# Substitutions in an antibody against a staphylococcal helix-turn-helix regulator

The target was a helix-turn-helix transcriptional regulator from Staphylococcus: MDILINLRKRHELTLKQLKDELNKISDLSFDEKRLWQFEKGEKNPTEIEAEVLGHYFNLPYEEFIYFN

The starting binder was an antibody Fv: VH: QVQLVESGGGVVRPGRSLRLSCAASGFTFSNYNMNWVRQAPGKGLEWVAYISYDGSSQYYRDSVKGRFTISRDDSKNTLYLQMNSLRTEDTAVYYCAREGGDQSGPPQPRKGFDVWGLGTTVTVSS VL: DIVMTQSPLSLSVTPGEPASISCRSSQSLNKVLKFGPLDWYLQKPGHSPQLLIYLASKRASGVPDRFSGSGSGTEYTLKISRVEAEDVGVYYCMQGLRIPYTFGQGTKLEIK

Predicted complex (target, then binder):
Amino acid sequence: MDILINLRKRHELTLKQLKDELNKISDLSFDEKRLWQFEKGEKNPTEIEAEVLGHYFNLPYEEFIYFN
Amino acid sequence: QVQLVESGGGVVRPGRSLRLSCAASGFTFSNYNMNWVRQAPGKGLEWVAYISYDGSSQYYRDSVKGRFTISRDDSKNTLYLQMNSLRTEDTAVYYCAREGGDQSGPPQPRKGFDVWGLGTTVTVSS
Amino acid sequence: DIVMTQSPLSLSVTPGEPASISCRSSQSLNKVLKFGPLDWYLQKPGHSPQLLIYLASKRASGVPDRFSGSGSGTEYTLKISRVEAEDVGVYYCMQGLRIPYTFGQGTKLEIK
């Protein structure tokens, strides 16, 4: 998903740094492979993963929800 | 001194249009998500519309979808609400509100609607 | 839509006494987040709303420490430890989790 790539690069985060930050604010366990799959469009975030992404980047979670 | 000042309210008949403006000063406007919130006479607060800091995304409450358009002009530090096909139930004071959390640099936690304008009154009556 | 329900809808408080306002959401605001995006606003008579509390418990800049927020899940509380005359107005909670963002119906605070 282009929004996630753009946000991560805009904030100068590696996938490891993003994973670590997302796991600080939630009970989820993001990993680098899953985040990379989101960026490549191979996987879509679940609803609860989109909530964490939206909260972290201070954007509506609707930005991170896609239909296949 | 961070400030938001709305203008463009007035009295119009149903079916007419108005354009609200919100002038921002004292902060870097292009770094913030912005919202419109309204309050009907004697009633509570009601969220109306959202626009992202870069203008790439807009969201609306269902009752205004297709009639209202939120927009921003960062070169003028101004937020807009174009209101078409106005109805009597759109009568309210309209506030612009800044969503706290500067979008530059490291991500910042959401800080609610931390700056509000003074409001502008829209009256839709026949 | 997430429905926000406040109680009480009005209260009268003797100056110097505590006040408590509750806000209930129709669904949890922090299923996996550590802090829910729940705000509290005060609208003083004749004024625009002002932010008091964000993320359920964080005070906005310039807000006196007699205001505190707490809660998680579906239940949230705003407390004022010692009510002052300047605290008169209508208090609103708001959820910022899901579009459309929604407010509670408001709680009018008056001084006895």

Numbering runs sequentially along each chain. Antibody residues are labelled heavy or light, and unlabelled residues belong to the target. All structures and changes in binding were computed, not measured.

The site included a target loop, Asn58 to Pro60, and nearby helices. CDR-H3 hydrogen-bonded to Asn58, Arg10 and His11, largely through its backbone, while CDR-H2 tyrosines covered Leu59 and Pro60. The light chain met Leu28, Ile48, His55 and the acidic Glu47, Glu51 and Glu62. Each round modified the parent, the best design up to that point.

## Round 1: heavy S57H + Q103V + R110Q

Computed binding went down with these substitutions, and the parent stayed. Heavy Gln103 had hydrogen-bonded to Arg10, Phe57 and Asn58, whereas valine made only a backbone bond to His11. Heavy positions 57 and 59 lost their hydrogen bonds to Glu63. New packing by heavy His57 and Gln110 apparently did not compensate.

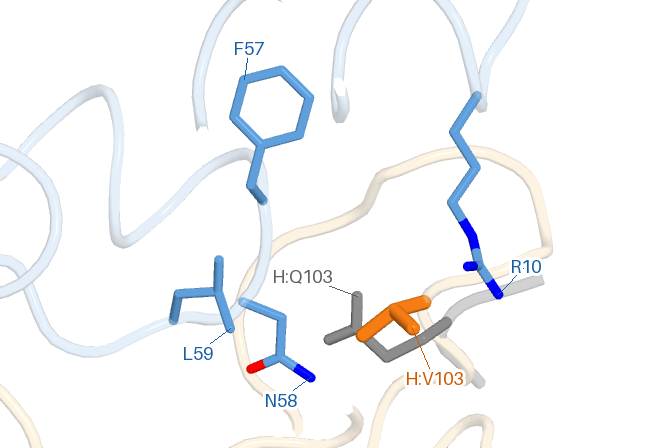
Heavy Q103V near Arg10, Phe57 and Asn58, with the old side chain gray, the new one orange and target residues blue. Throughout, dashed lines are the polar contacts of just the one model drawn; the text follows the consensus of the predictions, so the two can differ.

## Round 2: heavy Q103F

Phenylalanine was expected to enhance affinity and was carried forward. It kept the backbone bond to Arg10 and exchanged glutamine's bonds to the target backbone for packing against Asn58 and Leu59. A broad ring probably buried this surface more effectively than a flexible amide.

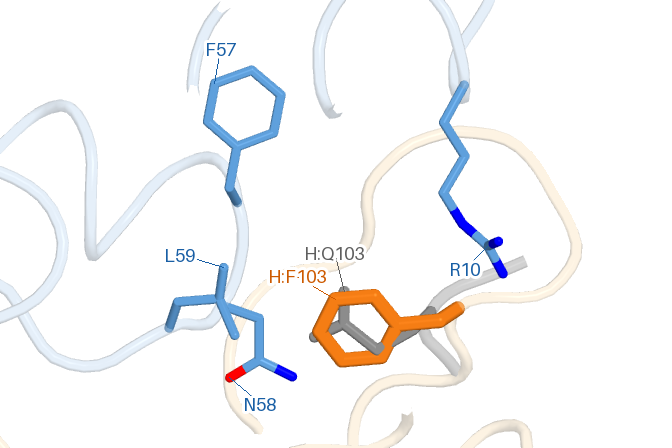
Heavy Q103F with Arg10, Phe57, Asn58 and Leu59.

## Round 3: heavy F29L + light L97F

This pair raised computed binding and gave a new parent. Heavy position 29 had no lasting target contact either way, and light Phe97 lay against Glu51 as leucine had. CDR-L1 exchanged partners, releasing Ile25 and Asp27 while light Lys31 gained a salt bridge to Glu47 and a backbone bond to Glu51. That rearrangement may have helped, but neither substitution was tested alone.

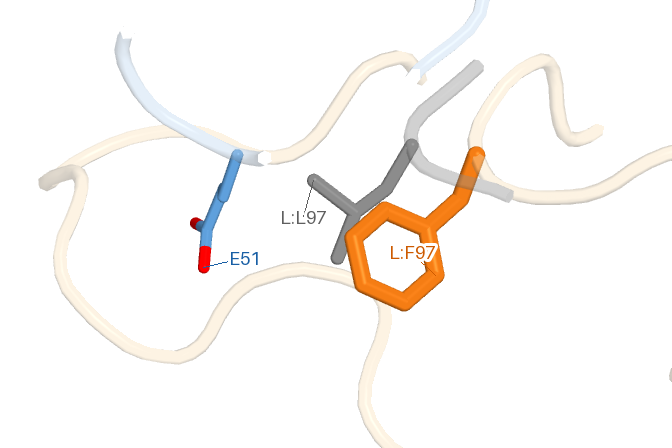
Light L97F beside Glu51.

## Round 4: heavy G101P + F103I + P106G

Computed binding fell sharply, and the set was discarded. Heavy position 101 lost its backbone bond to Asn58, isoleucine only grazed the surface phenylalanine had covered, and heavy Gly105 lost its bond to His11. Moving a rigid proline within CDR-H3 may have changed the loop's shape.

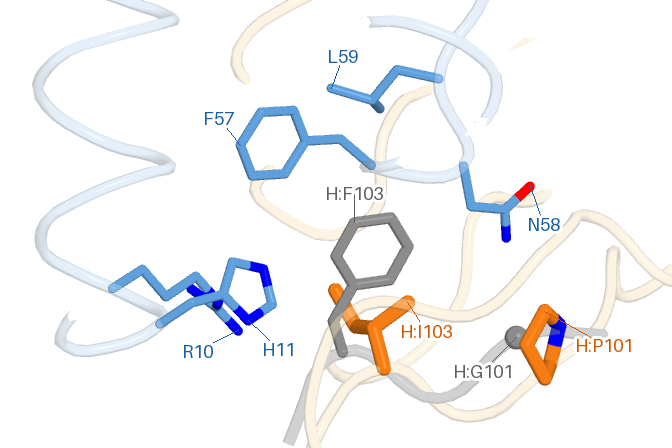
Heavy F103I + G101P near Arg10, His11 and Asn58.

## Round 5: heavy G100S + light I99T

These two were expected to reduce affinity greatly and were not kept. Light Thr99 replaced isoleucine's packing against Glu62 with an extra hydrogen bond. Heavy Ser100 retained its backbone bond to Asn58, but heavy Gly101 lost its own, and the light Lys31 salt bridge disappeared.

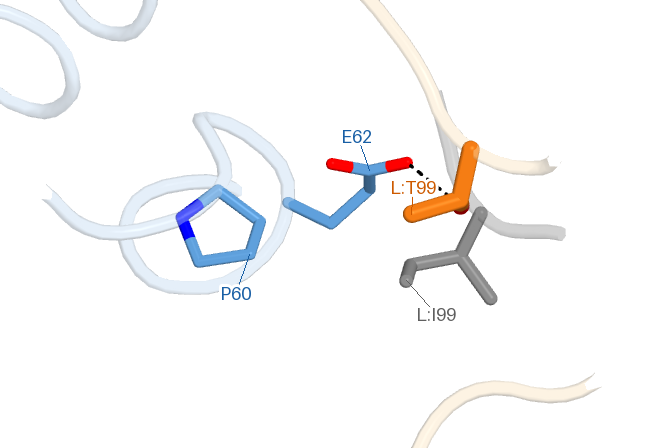
Light I99T beside Pro60 and Glu62.

## Round 6: heavy Y50F + G101E + light F97M

The parent remained, because computed binding went down. Heavy Phe50 still covered Pro60, so that contact needed no hydroxyl. However, heavy positions 100, 101 and 110 all lost backbone bonds to Asn58, and light Met97 gave up the ring's contact with Glu51.

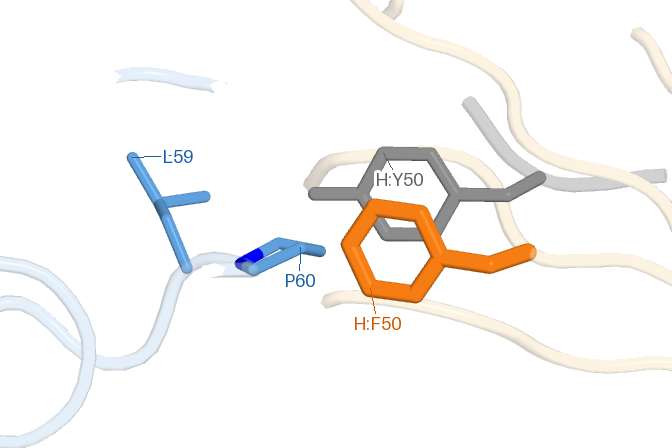
Heavy Y50F beside Leu59 and Pro60.

## Round 7: heavy P109A

Alanine left computed binding essentially unchanged and was not adopted. Both residues only brushed His55 and Asn58. Heavy Arg110 lost its backbone bond to Asn58, suggesting that this particular bond contributed little.

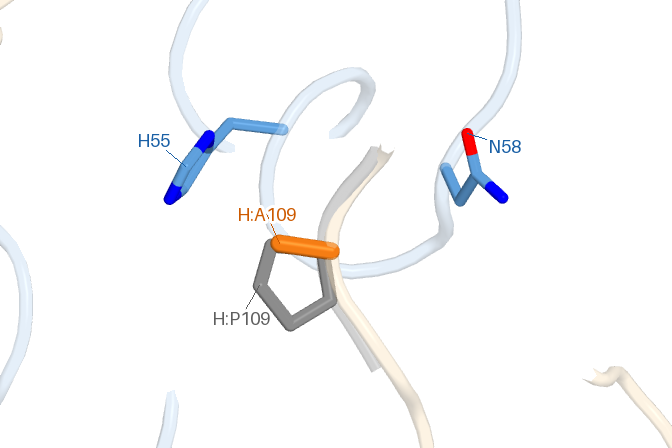
Heavy P109A near His55 and Asn58.

## Round 8: heavy N33S + Y50I

Reduced affinity was expected from this pair, so it was dropped. Heavy Asn33 had hydrogen-bonded to the Asn58 backbone, which the shorter serine did not. Isoleucine scarcely reached Pro60, whereas tyrosine had offered the flat aromatic face that often suits a proline ring.

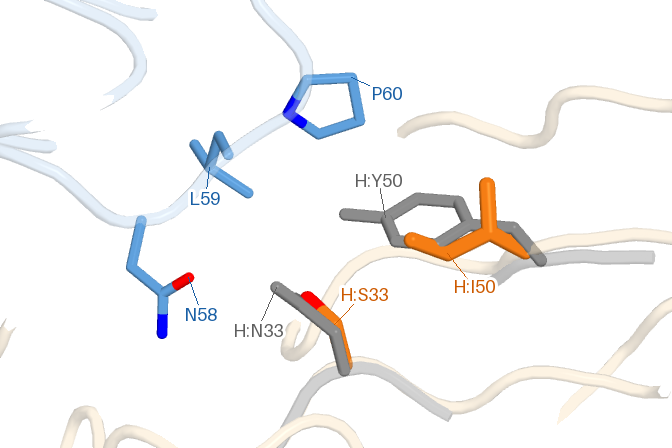
Heavy N33S + Y50I with Asn58, Leu59 and Pro60.

## Round 9: heavy G100R

Arginine lowered computed binding, leaving the parent in place. Like serine earlier, it kept its backbone bond to Asn58 while neighbouring heavy Gly101 lost one. Two such different side chains causing the same loss suggested that the loop needed glycine's small size or backbone freedom.

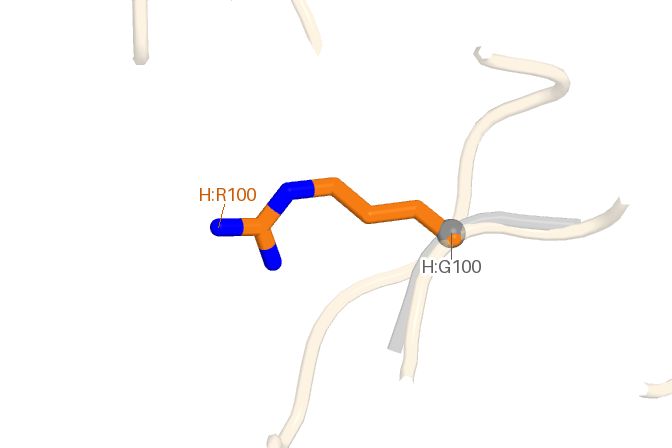
Heavy G100R, with no target residue near enough to draw.

## Round 10: heavy Y53H + P107L + light R98H

Computed binding went down, and none of the three was retained. Heavy His53 lost tyrosine's packing against Leu7, Arg10 and Leu59. Heavy Leu107 added contact with Phe57, but CDR-H3 lost backbone bonds to Asn58 and His11. Light His98 traded the Glu47 salt bridge for a hydrogen bond to Glu51.

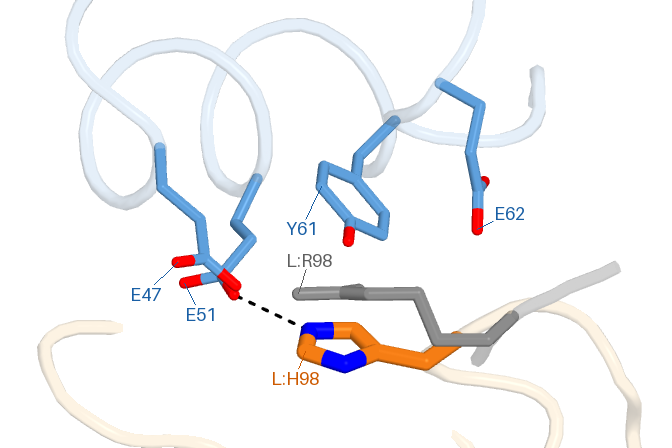
Light R98H among Glu47, Glu51, Tyr61 and Glu62.

## Round 11: heavy Y59Q + F103P + light L55M

This combination was expected to reduce affinity severely and was rejected. The complex could not be modelled reliably, so no new contacts could explain the result. In the parent, heavy Tyr59 had covered Pro60, Glu62 and Glu63, heavy Phe103 had covered Asn58 and Leu59, and light Leu55 had touched His55.

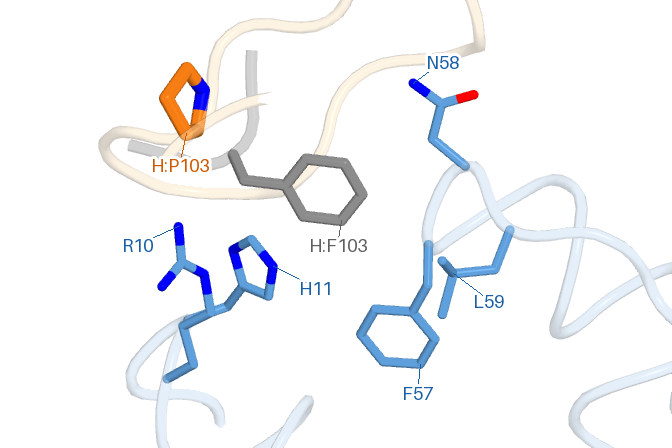
Heavy F103P with Arg10, Asn58 and Leu59.

## Round 12: heavy F103A + P107H + light R98A

A large drop in computed binding ruled out this set. The alanines removed heavy Phe103's packing and light Arg98's hold on Glu47 and Tyr61. Heavy His107 gained a hydrogen bond to the Tyr56 backbone, but heavy Gly100 lost its bond to Asn58.

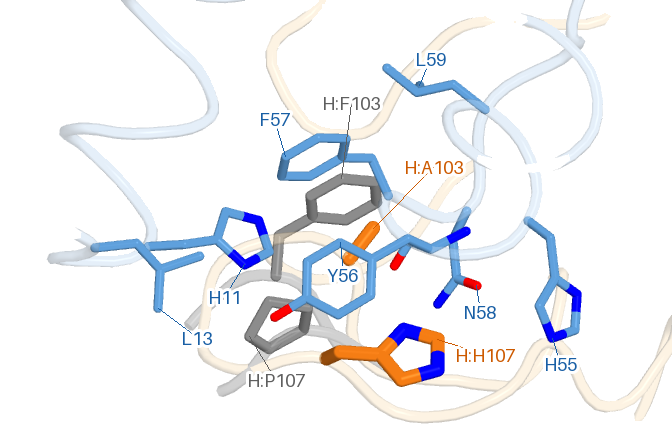
Heavy F103A + P107H near His11, Tyr56, Asn58 and Leu59.

## Round 13: heavy K111Q + light P37K + R98E

Computed binding went up, and this design became the parent. Light Lys37 reached His55, where proline had made no lasting contact. Light Glu98 gave up the Glu47 salt bridge but added a hydrogen bond to Tyr61, while heavy position 111 stayed out of contact. Heavy Pro109 also settled against His55, and light Phe97 against Tyr61. Better coverage of those two rings may have outweighed placing another acid near an acidic surface, although no single substitution could be credited.

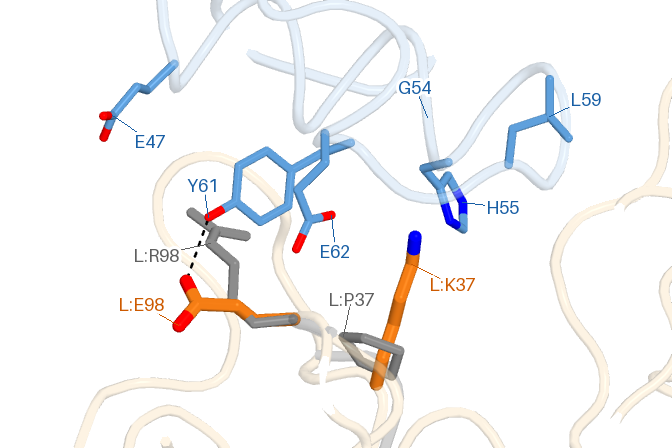
Light R98E + P37K with Glu47, His55 and Tyr61.

## Round 14: heavy P107F

Phenylalanine alone sent computed binding steeply down and was not kept. It contacted His11 and Tyr56 as proline had, yet heavy Gly100 and Gly101 both lost their bonds to Asn58. The compact, rigid proline probably helped position the rest of the loop.

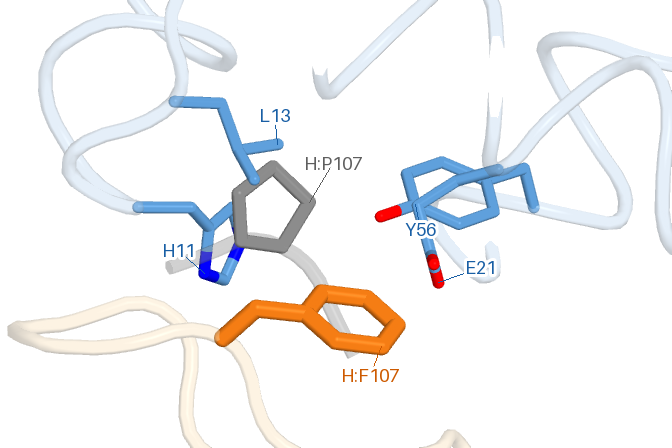
Heavy P107F near His11 and Tyr56, with the old binder superimposed on the new pose.

## Round 15: heavy P107M + Q108T + light V32R

Together these were expected to reduce affinity substantially, so the parent stood. Light Arg32 gained a salt bridge to Asp27, heavy Met107 reached Phe57, and heavy Thr108 made a backbone bond to Asn58. Heavy Gly100 and Gly101 again lost their Asn58 bonds, which may have mattered more than the additions.

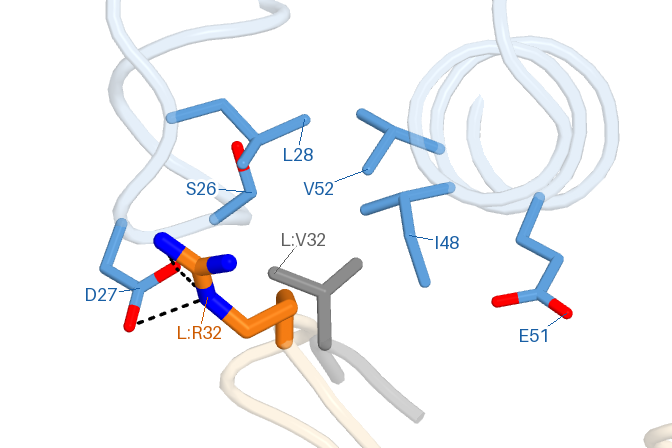
Light V32R near Asp27, Leu28, Ile48 and Glu51.

## Round 16: heavy G101S + light F97K

With this pair computed binding went far down, and the parent was retained. Heavy Ser101 bonded to Asn58 through its side chain instead of its backbone, and heavy Gly100 lost its bond. Light Lys97 formed a salt bridge with Glu51 but surrendered the ring's packing against Glu51 and Tyr61.

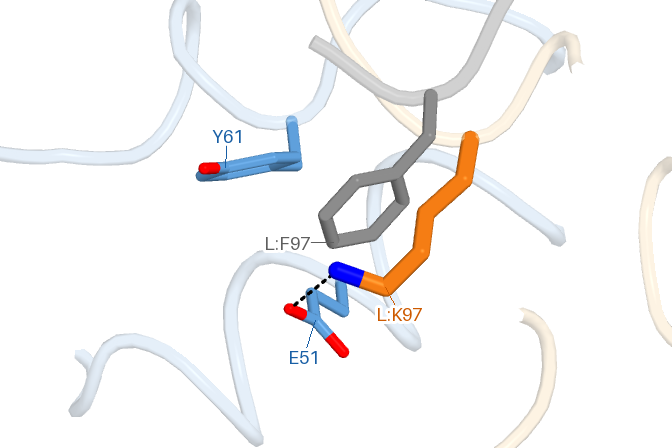
Light F97K beside Glu51 and Tyr61.

## The resulting design

The best design came from round 13 and carried heavy F29L + Q103F + K111Q with light P37K + L97F + R98E. Its computed binding was far above that of the starting antibody, and its interface was modelled with confidence.

Its sequence was: VH: QVQLVESGGGVVRPGRSLRLSCAASGFTLSNYNMNWVRQAPGKGLEWVAYISYDGSSQYYRDSVKGRFTISRDDSKNTLYLQMNSLRTEDTAVYYCAREGGDFSGPPQPRQGFDVWGLGTTVTVSS VL: DIVMTQSPLSLSVTPGEPASISCRSSQSLNKVLKFGKLDWYLQKPGHSPQLLIYLASKRASGVPDRFSGSGSGTEYTLKISRVEAEDVGVYYCMQGFEIPYTFGQGTKLEIK

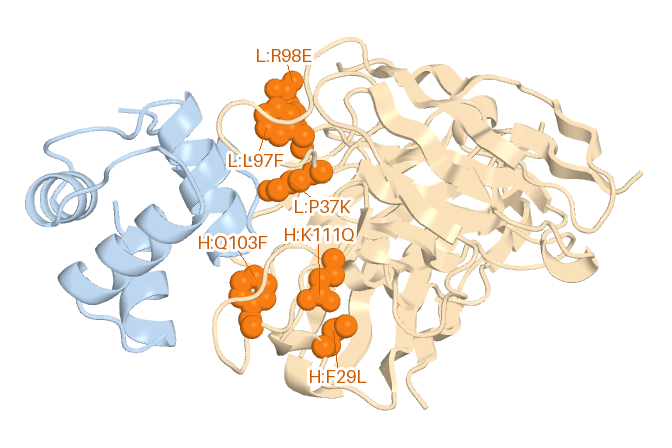
The whole complex, with the target pale blue, the binder pale orange and substituted side chains as orange spheres.

## What this target wants from a binder

The predictions favored a CDR-H3 that presented its backbone to Asn58, with glycines at heavy 100 and 101 and proline at heavy 107. Phenylalanine at heavy 103, covering Asn58 and Leu59, was the only gain traced to a single substitution. Evidence from combined substitutions also supported asparagine at heavy 33 and aromatic rings at heavy 50, 53 and 59 around Leu59 and Pro60.

On the light chain, the favored arrangement paired light Lys31 with Glu47, light Lys37 with His55, light Phe97 and Glu98 with Tyr61, and light Ile99 with Glu62. Their individual contributions remained unresolved.

The predictions argued against adding side chains at heavy 100 or 101, enlarging heavy 107, or removing interface rings. Despite the target's acidic surface, new salt bridges did not rescue designs that had lost the glycine backbone bonds to Asn58.